User: A tyrosine sits on a helix of my target, an AraC-like DNA-binding protein from Massilia, close to a histidine and a lysine. How does a 92-residue minibinder meet that surface?

Target: MACQQRSPAPHRDREKSAILHAIASRFADSELELGAVAHGAGVNRNKVNDVLKAELGCTFTGYLNRLRLTEAARLLAERDSASITDIAYTVGYNHVSYFNKLFKLDYGCTPRAFRAQAHRTPICPSPTSGEKTP

Starting binder: MSHKEELKEMKKMQKEMQKLIKKHPKKLEEVFGEDIDEEEVKEYMSDDFLDSLFKEYKKLVENGEGGDADKLFDIHYDNFMKMSEKFMESLQ

Structure prediction before any mutation:
């Protein structure tokens, strides 16, 4: 079990945490750039991508898209009346066409189809397993 | 094959498409909702679209993310040309 609190390299752990936090807290900012993340974490640009590759297996843009598309899916399920374009902007995309293609690549369907499916059957209900209504 | 050549092709096609859409607004509505929606058409036909695309492409290259820059450009190029060709075919 996870009773241990270990930071074998505190400086490296702080760099990782700073990079991940900056991206996770600002992903919806369409102007967020690799340079700003690097500056805030006190590292160079190459270090940001190196850390993300080592920790998550993706580039800065790859991680950014993962966060944005996950939030977009949540908003599609929650906001019946928000346009696809408004959701794309809200999660930080500048171009709805790019958002649509990335979403389809990741989710296997268009944002419009995803919304239609989500409103028919909840996709991610609470995992109070065993409490499905009979 | 170069993105500069593709950008020139897109600019030429954009101008032709802007004229054809103005001339045939009902035909454009017939192709919406299949592979291309209205918001994407508005984006592609905006006078600023190509400059915005190239600005974003350059930003990714400057960040050392050339692979992501190429993916961005290729997605837009393919969508733009596919939409444009489909609309032009519908006029025949």
């Amino acid at each position: 079990m996870a009773c241990q609190q270990r930071s074998p390299a505190p400086h490296r752990d702080r760099e990782k945490s700073a990079i991940l936090h900056a991206i996770a807290s600002r992903f919806a900012d369409s102007e967020l750039e690799l340079g700003a993340v690097a500056h805030g974490a006190g590292v160079n640009r190459n270090k940001v991508n190196d850390v993300l590759k080592a920790e998550l297996g993706c580039t800065f843009t790859g991680y950014l898209n993962r966060l944005r598309l996950t939030e977009a899916a949540r908003l599609l399920a929650e906001r019946d009346s928000a346009s696809i374009t408004d959701i794309a902007y809200t999660v930080g995309y500048n171009h709805v066409s790019y958002f649509n293609k990335l979403f389809k690549l990741d989710y296997g369907c268009t944002p419009r189809a995803f919304r239609a499916q989500a409103h028919r059957t909840p996709i991610c209900p609470s995992p109070t397993s065993g409490e499905k209504t009979p | 094959m170069s993105h500069k050549e593709e950008l020139k092709e897109m600019k030429k096609m954009q101008k032709e498409m802007q004229k054809l859409i103005k001339k045939h607004p009902k035909k454009l509505e017939e192709v919406f909702g299949e592979d291309i929606d209205e918001e994407e058409v508005k984006e592609y036909m905006s006078d600023d679209f190509l400059d915005s695309l190239f600005k974003e492409y350059k930003k990714l290259v400057e960040n050392g993310e050339g692979g992501d820059a190429d993916k961005l450009f290729d997605i837009h190029y393919d969508n733009f040309m596919k939409m444009s060709e489909k609309f032009m075919e519908s006029l025949q």

Expert: Every structure and binding effect here is a prediction, and none has been measured. The tyrosine is target Y98, and binder helix 5 lies against it. Binder helix 3 meets the target around H95 and S97, while helix 4 and the following loop reach target E33, R45 and T61. Each trial is compared with the baseline, the best design so far.

User: Binder I75, in helix 5, rests against target Y98 and K101. Is I75E worth synthesizing for tighter binding?

Expert: No, it is predicted to bind worse. The glutamate touches target K101 and L105 but leaves Y98, and other contacts shift. A nearby lysine apparently does not compensate for removing nonpolar cover from the ring.

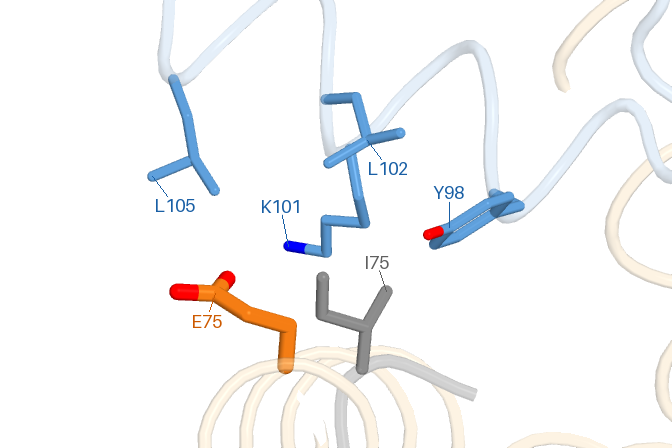
I75E beside target Y98, K101 and L105, with the old side chain gray, the new one orange and target residues blue. In every panel, a dashed line is a polar contact in that particular model; the text counts only contacts that most of the models share.

User: Binder loop residue E65 hydrogen-bonds to the backbone and side chain of target T61. Up, down or flat after E65R?

Expert: Far down, by prediction, and the binder has no reliable placement. Arginine probably cannot replace a carboxylate that accepts hydrogen bonds from the threonine.

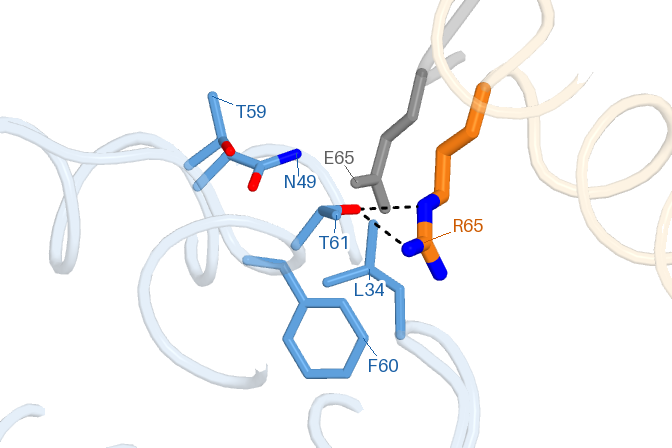
E65R near target T59, F60 and T61.

User: With E65K replacing that same partner of target T61, does the binder attach better?

Expert: No, it is expected to attach much less well, again without a dependable pose. Lysine is also a positively charged donor, which supports a need for an acceptor or negative charge here.

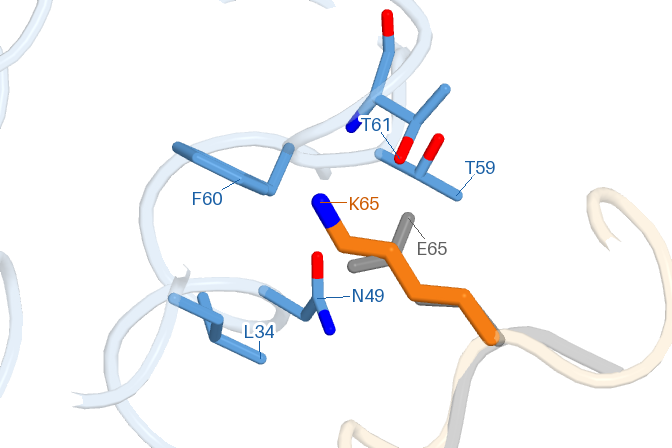
E65K laid onto the earlier design's pose, near target T59, F60 and T61.

User: Binder E40, in helix 3, touches target S97 and hydrogen-bonds to N100. Is E40D worth making?

Expert: No, predicted binding is worse. The pose is too uncertain to assign contacts. Aspartate keeps the charge but is one carbon shorter, so it may lack the reach.

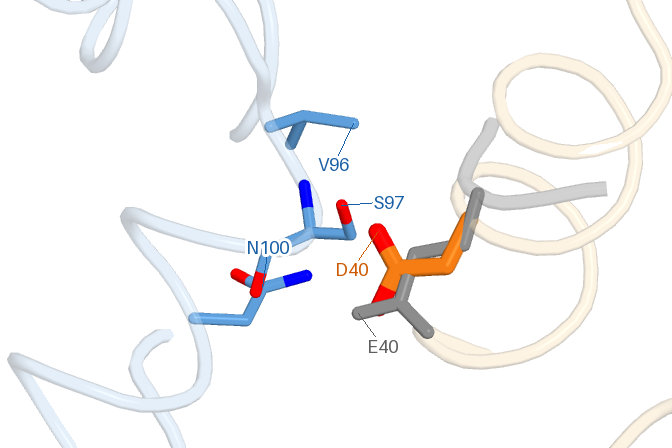
E40D laid onto the earlier design's pose, near target V96, S97 and N100.

User: E40Q puts an amide against target S97 and N100 instead. Up, down or flat?

Expert: Flat in the prediction, so the baseline stays. Glutamine still touches target S97 but loses the bond to N100, and binder N79 stops packing against target K101. Length may matter more here than charge or that hydrogen bond.

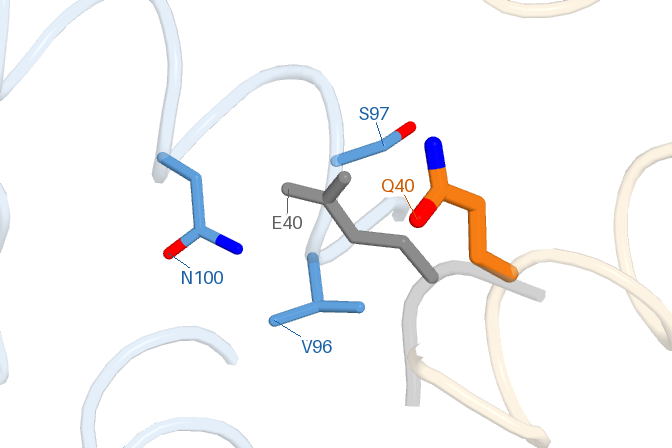
E40Q beside target S97 and N100.

User: Does I75K, replacing the isoleucine against target Y98 and K101, make the binder attach better?

Expert: No, modelled attachment is far weaker, and no trustworthy pose emerges. Lysine probably pays for bringing charge into a packed spot, and target K101 may repel it too.

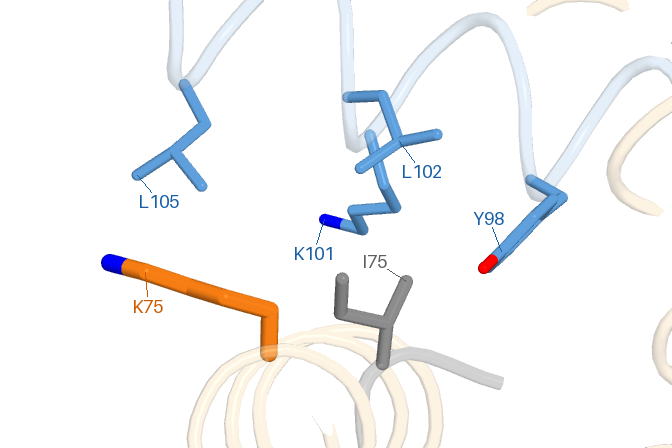
I75K near target Y98 and K101.

User: Binder L53, in helix 4, has no consistent contact with the target. Is L53Q worth synthesizing?

Expert: No, it is computed to bind worse. Glutamine finds no steady partner either, and binder N79 loses its packing against target K101. The contacts explain little, though a polar residue might unsettle the binder's own packing.

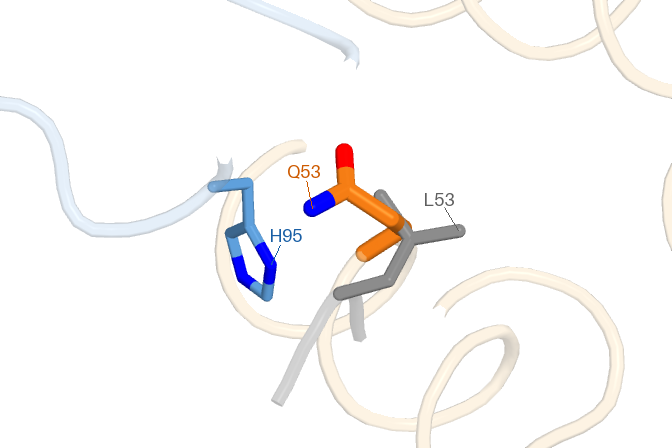
L53Q with target H95.

User: Binder E43, in helix 3, leans on target H95 and hydrogen-bonds to the V96 and S97 backbone and the S97 side chain. Up, down or flat after E43D?

Expert: Predicted flat, and the change is not kept. Aspartate preserves those bonds and adds one to target H95. Binder I36 and E40 gain packing against target N100, but binder D68 loses it at target T61, as does binder I75 at target Y98. The gains and losses may cancel.

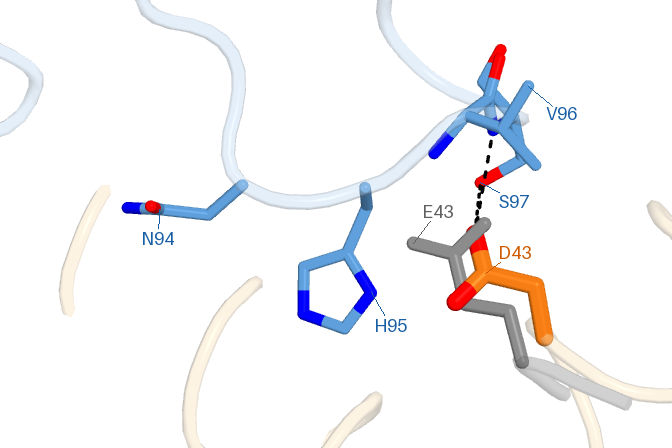
E43D beside target H95, V96 and S97.

User: Does the binder attach better with E40R, replacing the glutamate that reaches target S97 and N100?

Expert: No, it is predicted to attach less well, and its placement is uncertain. Since glutamine is tolerated and aspartate is not, the position seems to suit glutamate's length. Arginine's positive charge may also hurt.

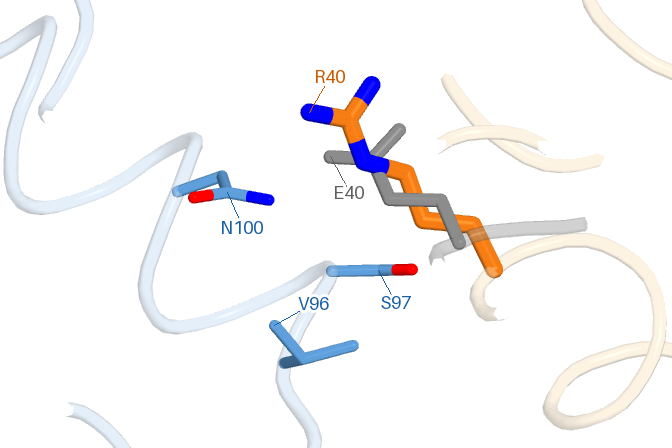
E40R near target V96, S97 and N100.

User: Binder L72, in helix 5, lies against target Y98. Is L72Q worth making for tighter binding?

Expert: Yes, predicted binding is far better, and this becomes the baseline. Glutamine still lies against target Y98, while binder N79 loses packing against target K101. Those contacts do not explain so large a gain. An amide may suit a partly exposed spot beside tyrosine, which has a polar hydroxyl as well as a ring.

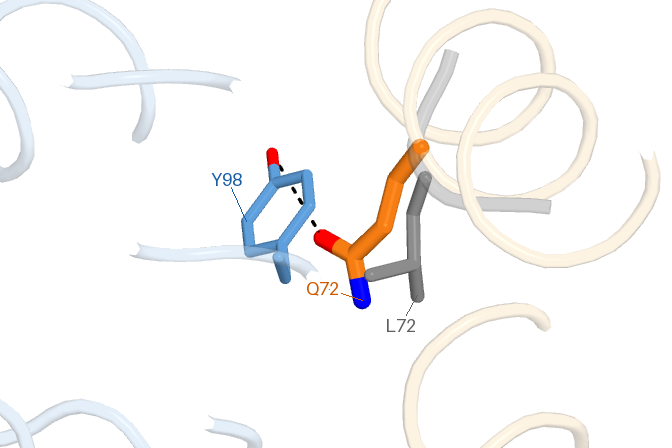
L72Q beside target Y98.

User: On the L72Q baseline, I75M replaces the isoleucine touching target Y98 and K101. Up, down or flat?

Expert: Sharply down, as computed. Methionine keeps both contacts and reaches target L102, but binder H76 loses target H95. With glutamate and lysine also faring worse, the position seems to need isoleucine's compact, branched shape as well as its nonpolar character.

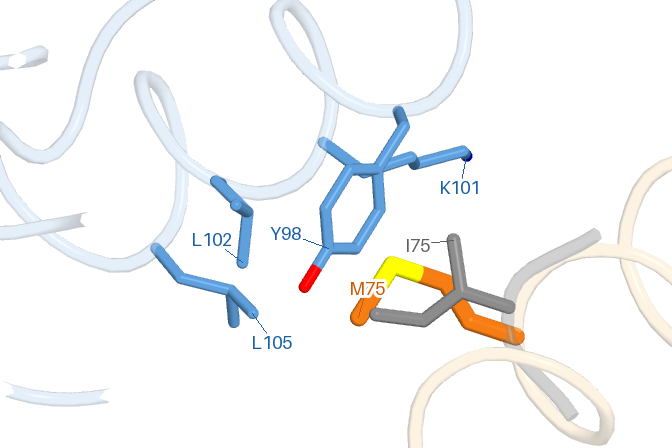
I75M beside target Y98, K101 and L102.

User: Binder L53 only grazes target H95 in this baseline. Does L53Y improve attachment?

Expert: No, attachment is expected to weaken. Tyrosine likewise just brushes target H95, although binder E56 gains contact with target N94. The ring adds little interface and may crowd the binder's helices.

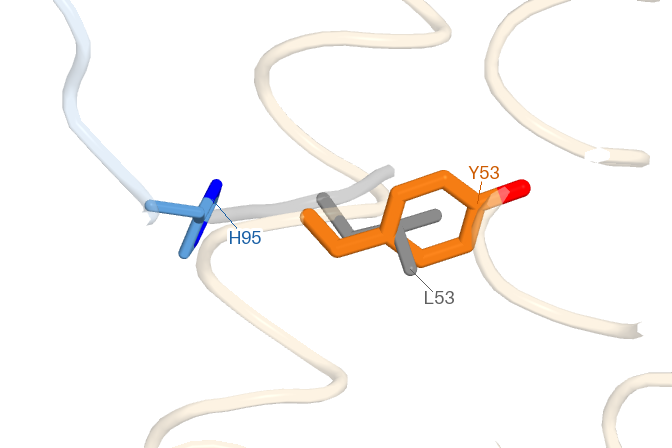
L53Y with target H95.

User: Binder N79, in helix 5, now makes only glancing contact with target S97 and K101. Is N79K worth synthesizing?

Expert: No, the prediction is weaker binding. Lysine gains a hydrogen bond to the backbone of target S97, but placing a positive charge near target K101 may cost more than the bond returns.

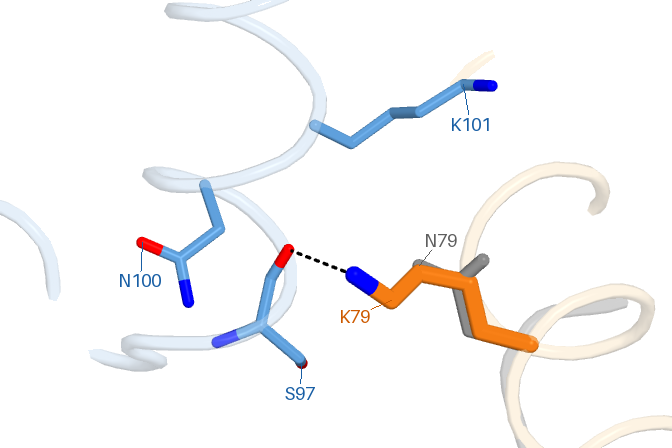
N79K near target S97, N100 and K101.

User: Binder E43 still touches target H95 and bonds to V96 and S97. Up, down or flat for E43D with L72Q present?

Expert: Far down in this prediction. Aspartate again keeps the bonds and adds one to target H95. Binder D68 and I75 again lose packing against target T61 and Y98, and now binder H76 loses target H95 too. The shorter side chain may pull helix 5 out of position. A change that is neutral in one design can be costly in another.

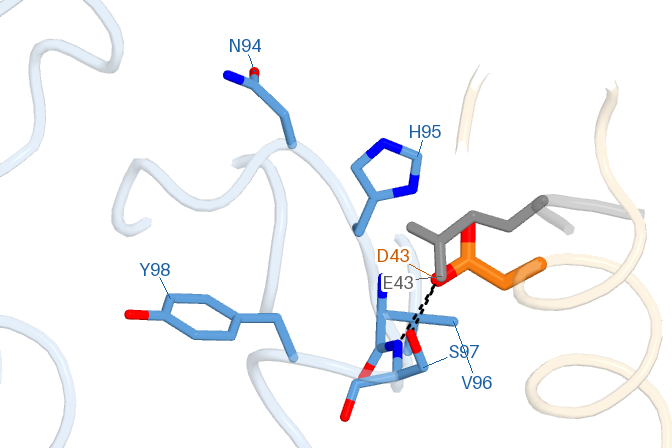
E43D with target H95, V96, S97 and Y98.

User: Binder Q72 sits against target Y98. Does Q72E attach better?

Expert: No, it is modelled to attach far less well. Glutamate keeps the same contact, so packing offers no explanation. As the shapes are nearly identical, the likely cost is partly removing a charged group from water beside the ring, or losing the amide's hydrogen-bond donor.

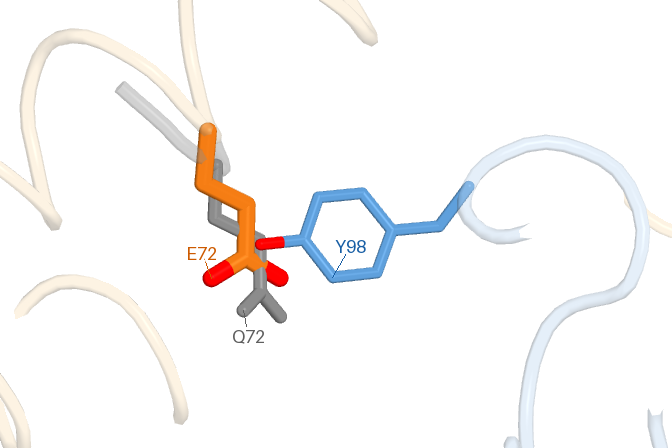
Q72E beside target Y98.

User: Binder E65 now bonds to target T59 and T61 and touches F60. Is E65R worth making on this baseline?

Expert: No, predicted binding is far worse. Arginine touches target F60 and bonds to the T61 side chain, but the bonds to T59 and the T61 backbone disappear. Binder D68 also loses its bond to target T59. This again suggests that the site needs an acceptor.

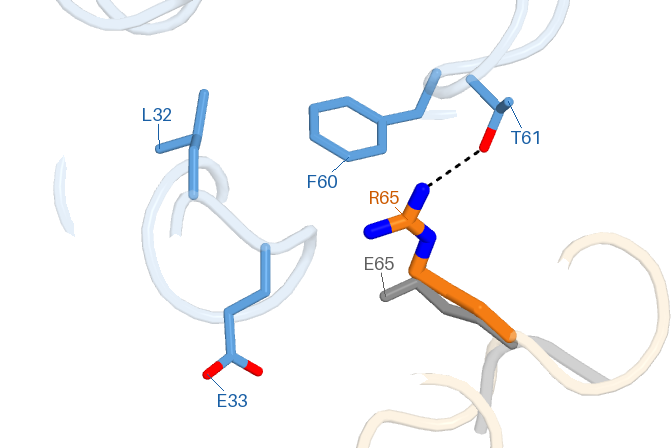
E65R near target F60 and T61, with the old binder laid onto the new pose.

User: Binder D68, in helix 5, hydrogen-bonds to target T59 and rests on T61. Up, down or flat after D68Q?

Expert: Steeply down, by prediction. Glutamine stays against target T61 but loses the bond to T59. A short carboxylate probably fits that hydroxyl in a way the longer, neutral amide cannot.

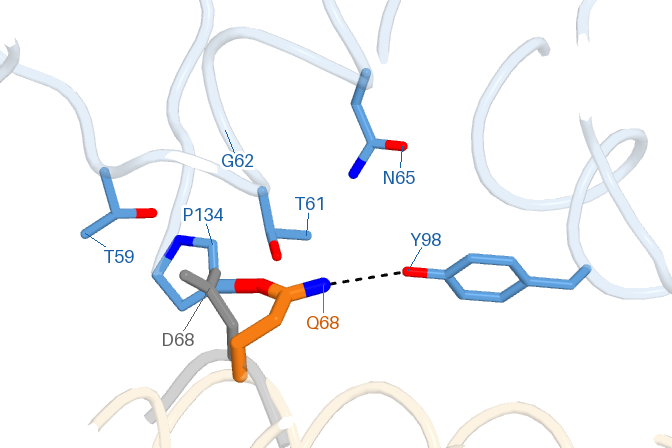
D68Q near target T59 and T61.

User: Does the binder attach better after L53V, replacing the leucine that skims target H95?

Expert: Yes, it is predicted to attach better, and the change joins the baseline. Valine itself hardly meets target H95, but binder N63 gains a bond to the backbone of target G35, and binder E65 gains contact with target L34. Unlike glutamine or tyrosine, a small nonpolar residue may let helix 4 and its loop settle more closely.

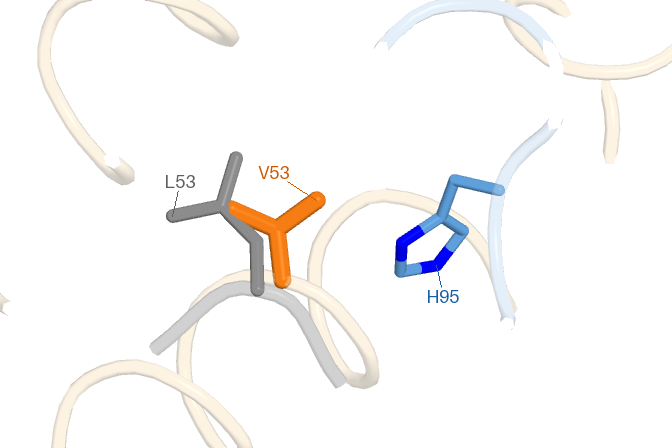
L53V with target H95.

User: Which design is best overall?

Expert: The one carrying L72Q and L53V. Its predicted binding is far better than the start's, and its interface is modelled with confidence.

Final binder: MSHKEELKEMKKMQKEMQKLIKKHPKKLEEVFGEDIDEEEVKEYMSDDFLDSVFKEYKKLVENGEGGDADKQFDIHYDNFMKMSEKFMESLQ

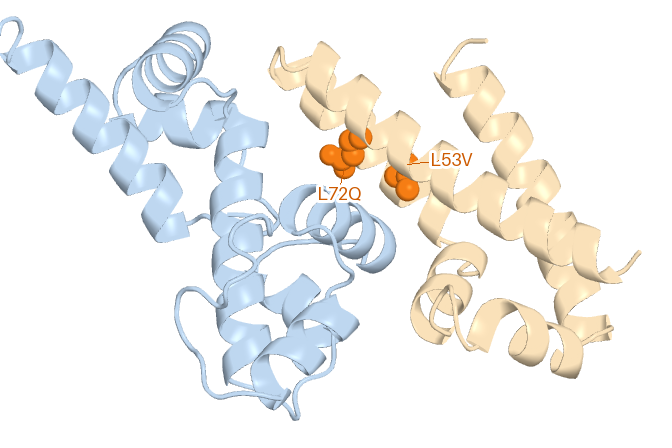
The final complex, with the target pale blue, the binder pale orange and the side chains changed by L53V and L72Q as orange spheres.

User: What does this target want from a binder?

Expert: Around target Y98, the predictions favor a branched nonpolar residue at binder I75 and a neutral amide at binder Q72, which hydrogen-bonds to the tyrosine in the final model. At target T59 and T61, they favor the carboxylates of binder D68 and E65. Along target H95 to N100, they favor glutamate at binder 43 and either glutamate or glutamine at 40. At binder 53, on the edge of the interface, they favor a small nonpolar side chain.

The final model also has binder K59 in salt bridges with target E31 and E33, binder N63 bonded to target G35 and R45, and binder F49, S52, E56 and H76 around target H95, though no trial changes those positions.

The predictions argue against positive charge at binder 40, 65, 75 and 79, negative charge at 72 and 75, shorter acids at 40 and 43, glutamine at 68, methionine at 75, and polar or bulky residues at 53. They often favor preserving the existing fit over adding a new contact.